A binder for this site on bacterial ferritin must fit a largely helical surface where nonpolar side chains lie among acidic, basic and amide groups. It has to cover the greasy patches without leaving nearby polar groups short of partners. All structures and binding outcomes here are computed predictions, with no affinity measurement behind them.

Target sequence: MPVKSILSRADKQIIQEAVQQELYASHLYKQVANFMQRAGYFGAQAFFSGEAKDELDHYEKHVQFMNDMGDVAEVPALPAITERPEGLEAAVQLGFDTEMALGKKYERWYRAATSEVTRQHLLQFLEIQRKSIGEYGDWLARIERAAGDECGLLIIDKEMGAN

Starting design, a 74-residue minibinder: MSEADEQYREELEVAGVTLDRYIASDNASEFQLNGLEGAFQALRDRIEDPETRRKAERRLAQLRAYRARRAARR

Co-folded model of the target and the binder:
Amino acid sequence: MPVKSILSRADKQIIQEAVQQELYASHLYKQVANFMQRAGYFGAQAFFSGEAKDELDHYEKHVQFMNDMGDVAEVPALPAITERPEGLEAAVQLGFDTEMALGKKYERWYRAATSEVTRQHLLQFLEIQRKSIGEYGDWLARIERAAGDECGLLIIDKEMGAN
Amino acid sequence: MSEADEQYREELEVAGVTLDRYIASDNASEFQLNGLEGAFQALRDRIEDPETRRKAERRLAQLRAYRARRAARR
């Protein structure tokens, strides 16, 4: 007999939302990577492909947490990706905005959690989000130094692919 | 016992069941074990009832001993 779920309804709803948002972020970064390839930013393509894999790993951690609590994560329907970033700055800005929005969601979810096991699971993602926001902020600062110069942007692109 | 302590007692029971399952399966990731250790630490620090707090301390020690044994095997 499977173990009965020990998640509260509130905590299950929180984790189910996190599952959806992480899976969506993974798909979003796959699209960003494809647009970077088309734009000739091969380093950014590799970078965003890596980001997509990282967000998929985050999704899987939430699924495993559901399993651990004797519950099940449902794979949600996802909205179509409508973003079409046309250059390096637009792509990195989109990544920054995405990570900021996700970080704010994790803050809300952490505060709303009803058990310490759930809170500590979510707390690990708060740290991940802080680091990610900082990383995107650093890349935006690098891009600002290039001031639209294509040679500068290609240098930054190469740096992104090397990390 | 405060109303907060009653809630923390229930959370401690949930965390304890989770630990029992992790030990039995012996396949929890470090990410999972970190989260559970954090939960026991937070509960130990917040529970005012001495008997219940000692239970949280014993669970935390149990988890840490398990992690040490697992690390020695790997």

Substitutions always refer to the binder, and each design is built from and compared with the best design so far.

## Design 1

The Tyr22Ala, Phe31His, Leu36Phe variant is predicted to bind far worse than the starting design. Originally, binder Tyr22 hydrogen-bonds to target Asp68, Phe31 rests against target Lys61, Gln124 and Phe125, and Leu36 grazes target Val117. The variant yields no reliable complex. Removing one ring and making another more polar may cost packing, but the three effects cannot be separated.

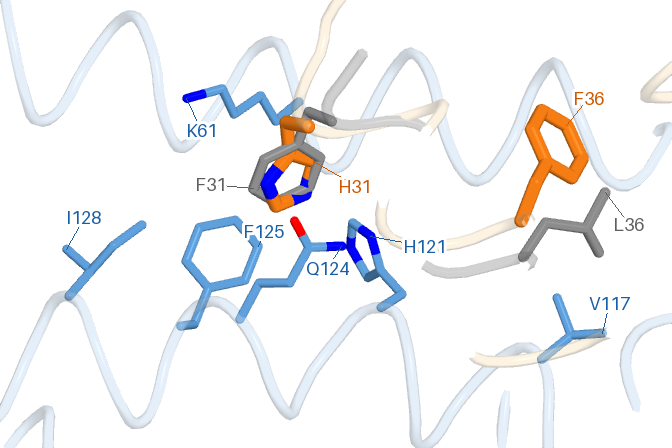
Phe31His and Leu36Phe near target Lys61, Val117, Gln124 and Phe125, with old side chains gray, new ones orange and target residues blue. In every panel, a dashed line is a polar contact in that particular model; some don't hold up in repeat predictions, and the text doesn't count them.

## Design 2

Predicted affinity for Ala39Asn is severely compromised. The alanine, on helix 2, lies against target Glu116, Val117 and Gln120, whereas the asparagine variant cannot be placed with confidence. Its amide may be shielded from water without finding hydrogen-bond partners.

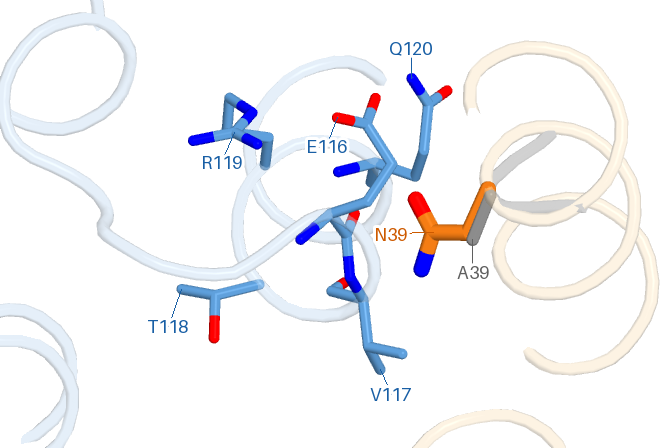
Ala39Asn laid onto the earlier pose, near target Glu116, Val117 and Gln120.

## Design 3

With Tyr22Lys, Gly38Asp and Arg46Asn, predicted binding is greatly weakened, and no dependable pose emerges. Asparagine cannot retain the salt bridge from Arg46 to target Glu116, lysine removes the ring beside target Asp68, and aspartate adds charge where glycine skims target Gln120. Any of these could contribute.

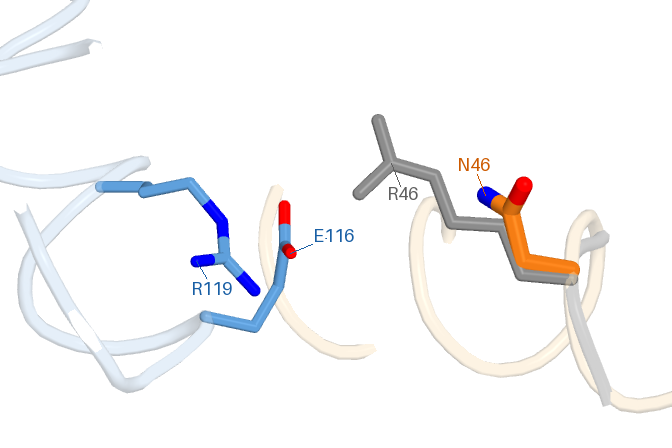
Arg46Asn overlaid on the earlier pose, with target Glu116 and Arg119.

## Design 4

The Glu11Lys variant is expected to bind far worse. On helix 1, Glu11 contacts target Ser115, hydrogen-bonds to the Glu116 backbone and forms a salt bridge with Arg119. Lysine only brushes the target, and more distant contacts with target Asp68 and Met69 also disappear. Although the Glu116 side chain is a nearby acid, a carboxylate seems the better fit, probably because it can accept a backbone hydrogen bond and lysine cannot.

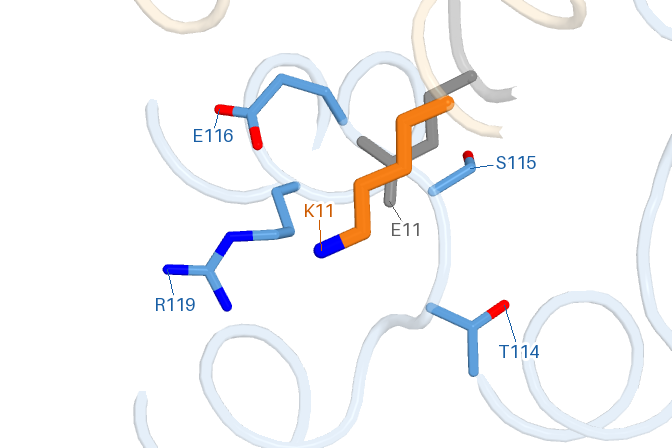
Glu11Lys beside target Thr114, Ser115, Glu116 and Arg119.

## Design 5

Predicted affinity for Thr18Val with Gly35Thr is improved, and both substitutions are carried forward. Valine keeps the contact with target Met69. Where glycine scarcely reached the target, Thr35 packs against its Val117, Gln120 and His121 and hydrogen-bonds to Gln124. Binder Phe31 gains contact with target His121 and Asn34 bonds to target Gln124, while Glu11 loses its salt bridge. Filling the gap with a methyl and a hydroxyl is a plausible explanation, though neither substitution is tested alone.

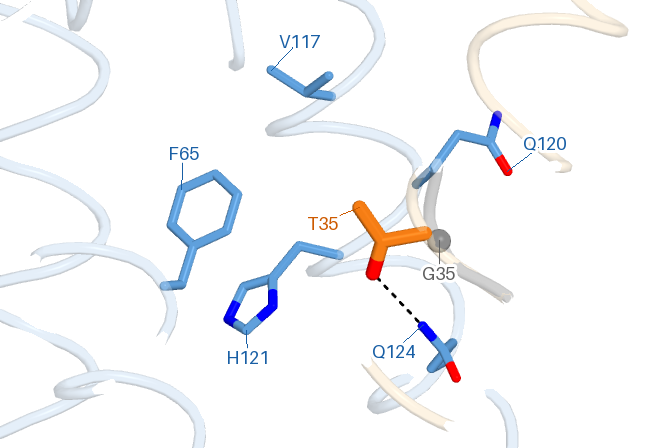
Gly35Thr among target Phe65, Val117, Gln120, His121 and Gln124.

## Design 6

For Phe31Ile with Ala39Gln, modelled binding is much weaker, with no credible placement on the target. Isoleucine replaces the flat ring that meets target Lys61, His121, Gln124 and Phe125, while glutamine brings an amide to target Glu116 and Val117. The latter recalls Ala39Asn, but either substitution could be responsible.

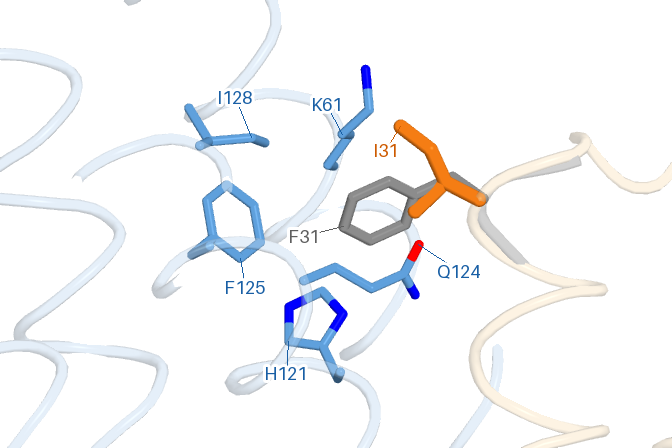
Phe31Ile superimposed on the earlier pose, near target Lys61, His121, Gln124 and Phe125.

## Design 7

The Tyr22Phe variant is predicted to bind better and becomes the best design so far. The ring still lies against target Asp68, but its hydrogen bond goes with the hydroxyl. Binder Gln32 gains packing with target Gln64, and Phe31 loses it with target His121. The hydroxyl appears dispensable, perhaps because its bond does not repay the cost of shedding water; the contacts alone do not explain the gain.

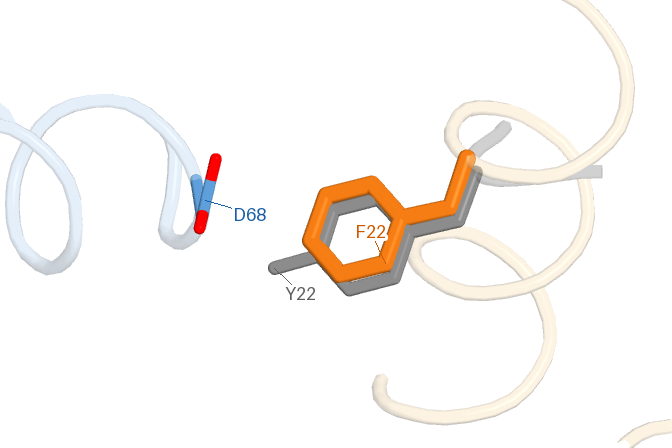
Tyr22Phe next to target Asp68.

## Design 8

Predicted affinity for Arg21Tyr with Arg46Glu falls sharply, and the model finds no trustworthy complex. Beforehand, Arg21 touches target Met1 and Arg46 pairs with target Glu116. Glutamate at 46 would turn that attraction into repulsion, although the tyrosine may also do harm.

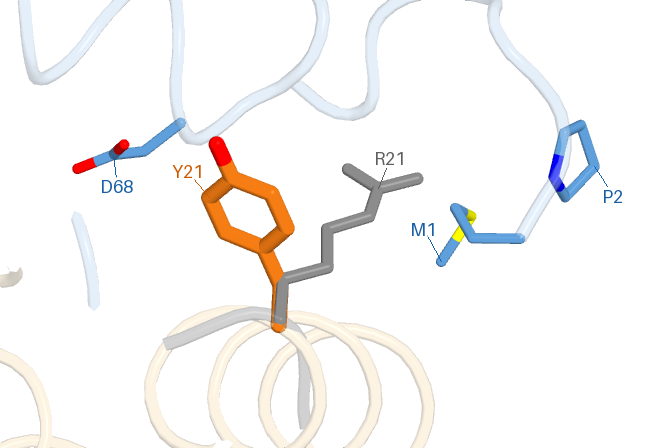
Arg21Tyr laid onto the earlier pose, with target Met1, Pro2 and Asp68.

## Design 9

With Glu11Arg and Ala39Val, computed binding is greatly weakened, leaving the pose unresolved. Arginine, like lysine, cannot replace Glu11 as a hydrogen-bond acceptor at the target Glu116 backbone. Valine adds a branched side chain against target Glu116 and Val117, but its own effect is unknown.

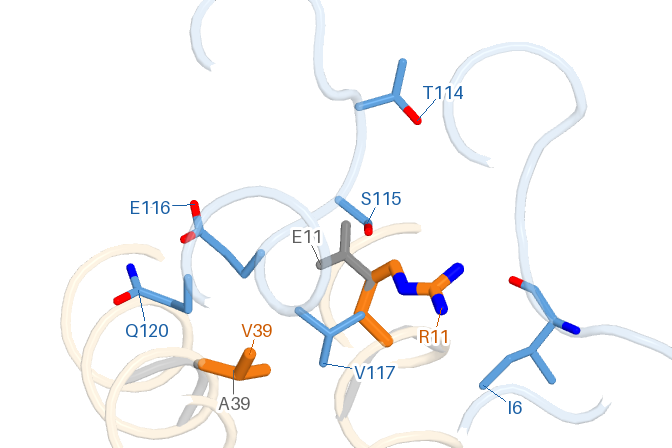
Glu11Arg and Ala39Val overlaid on the earlier pose, near target Ser115, Glu116 and Val117.

## Design 10

The Val14Gln, Val17Pro, Arg46Lys variant is expected to bind better, and all three substitutions are kept. Gln14 preserves packing with target Ile6, and Lys46 preserves the salt bridge to target Glu116. Pro17 gives up the contact with target Met1, while binder Arg21 regains a hydrogen bond to the target Asp68 backbone. Proline usually disturbs a helix and might adjust helix 1 here, but the source of the gain is unclear.

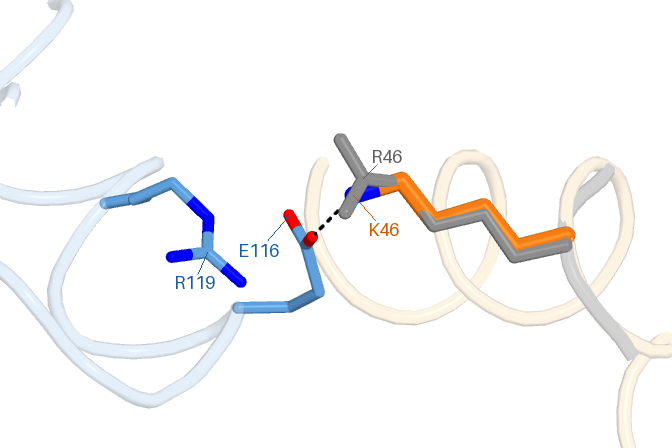
Arg46Lys beside target Glu116 and Arg119.

## Design 11

Predicted affinity for Ala42Lys with Leu43Asn is severely reduced, and no convincing complex forms in the model. Both original side chains on helix 2 pack against target Glu116. Longer or more polar replacements may spoil that fit, even though lysine complements the acid in charge.

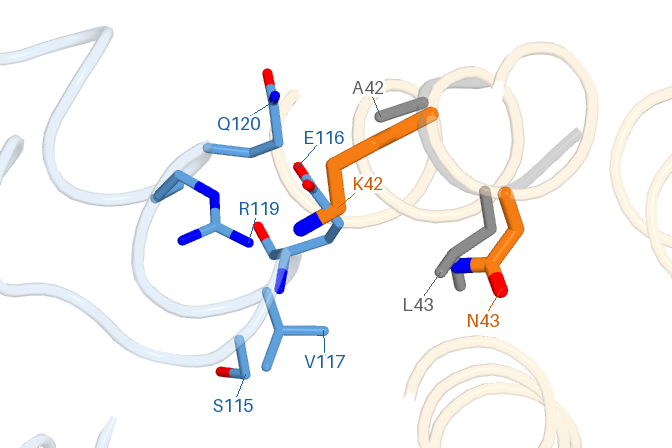
Ala42Lys and Leu43Asn superimposed on the earlier pose, near target Ser115, Glu116 and Arg119.

## Design 12

For Leu36Ile with Lys46Arg, predicted binding is essentially unchanged, and the pair is not adopted. Isoleucine, like leucine, only grazes target Val117. Arginine makes the same salt bridge to target Glu116 as lysine and likewise sits near the positive Arg119, suggesting that either base serves.

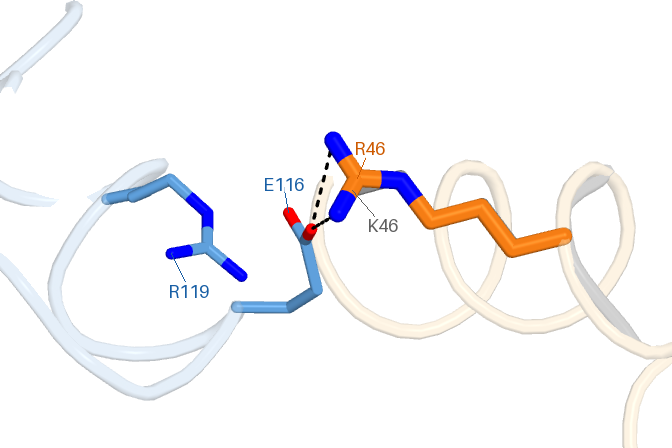
Lys46Arg with target Glu116 and Arg119.

## Design 13

The Ala39Phe variant is predicted to bind about as well as the best design so far, which stays in place. Phenylalanine contacts target Glu116 and Val117 as alanine does, while binder Thr35 loses its packing with that valine. Since a large ring is tolerated, size alone is unlikely to explain the result for Ala39Asn, and polarity is the likelier cause.

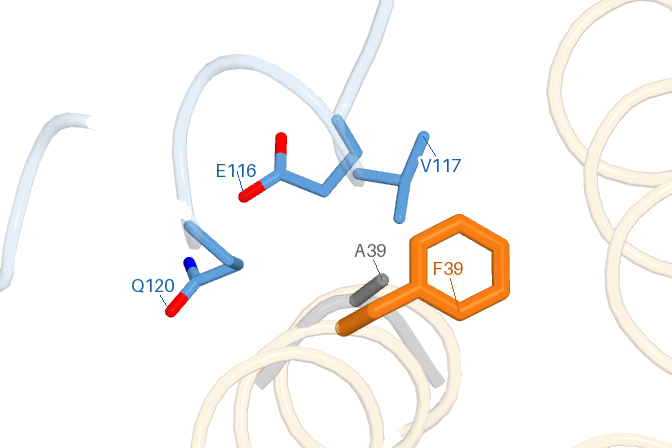
Ala39Phe against target Glu116, Val117 and Gln120.

## Design 14

Predicted affinity for Arg21Ala, Phe31Gln and Leu43Lys together is heavily compromised, with no reliable pose. Alanine removes the side chain reaching target Val3 and the Asp68 backbone, glutamine removes the ring beside target Phe125, and lysine replaces the leucine against target Glu116. The loss cannot be assigned to any one of them.

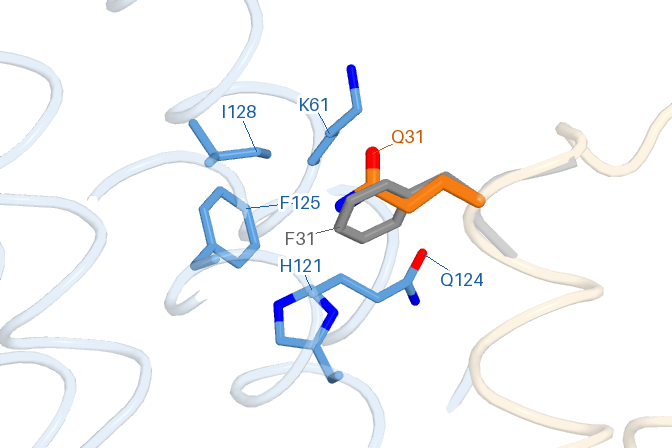
Phe31Gln laid onto the earlier pose, near target Lys61, Gln124 and Phe125.

## Design 15

With Gln7Leu and Leu43Asn, modelled binding is weakened, though the binder still docks. Gln7 only brushes target Thr114, and leucine makes no lasting contact. Asn43 retains little of the leucine's packing against target Glu116. That loss is the likelier cause, and a regained contact between binder Phe31 and target His121 evidently does not compensate.

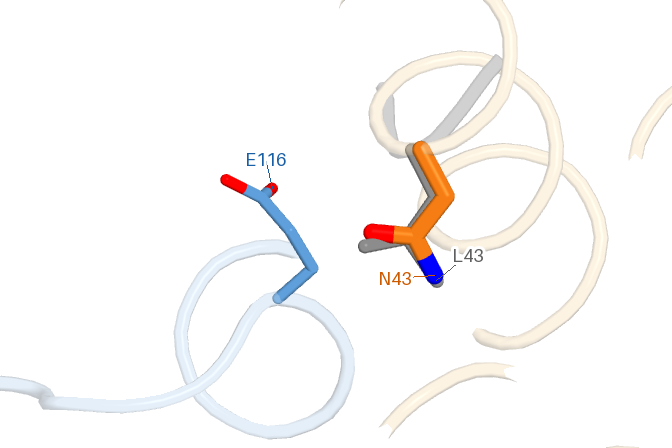
Leu43Asn next to target Glu116.

## Design 16

The Glu11Lys variant, now on the updated background, is predicted to bind far worse and has no dependable pose. Here Glu11 has no salt bridge to lose, only its packing with target Ser115 and its hydrogen bond to the Glu116 backbone. This suggests that the carboxylate matters beyond pairing with target Arg119.

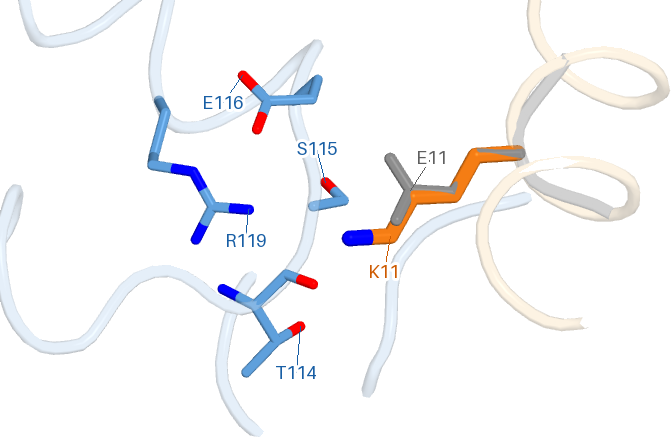
Glu11Lys overlaid on the earlier pose, with target Thr114, Ser115, Glu116 and Arg119.

## What the target favors

The best design overall is design 10, which carries Val14Gln, Val17Pro, Thr18Val, Tyr22Phe, Gly35Thr and Arg46Lys. It is predicted to bind far better than the start, with a confidently modelled interface.

Final sequence: MSEADEQYREELEQAGPVLDRFIASDNASEFQLNTLEGAFQALRDKIEDPETRRKAERRLAQLRAYRARRAARR

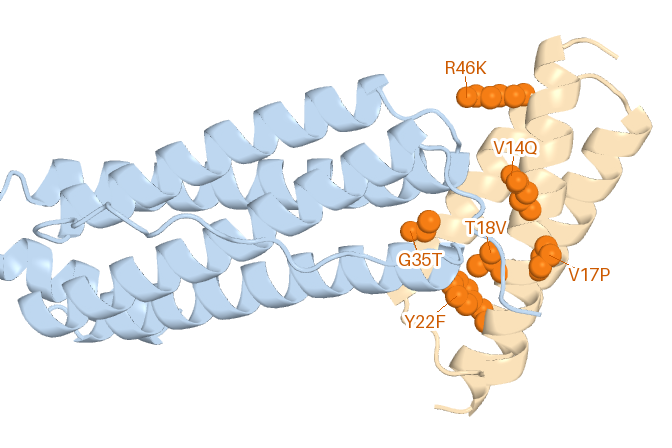
The whole final complex, with the target pale blue, the binder pale orange and side chains that differ from the start as orange spheres.

On binder helix 1, the predictions favor glutamate at 11 for the target Glu116 backbone, and phenylalanine over tyrosine at 22 against target Asp68. Gln14, Val18 and Arg21 extend the interface to target Ile6, Met69 and Val3, respectively.

On helix 2, they favor phenylalanine at 31 beside target Phe125 and threonine at 35, which packs among target Phe65, Val117, Gln120 and His121 and bonds to Gln124. Binder Gln32 and Asn34 add hydrogen bonds to target Asp68 and Gln124. Around target Glu116, the preference is for alanine or phenylalanine at 39, alanine at 42, leucine at 43, and lysine or arginine at 46.

The clearest things to avoid, each shown by a single substitution, are lysine at 11 and asparagine at 39. The predictions also disfavor replacing Arg21 or Phe31, putting polar residues at 42 or 43, and removing the positive charge at 46, although that evidence comes only from combined substitutions.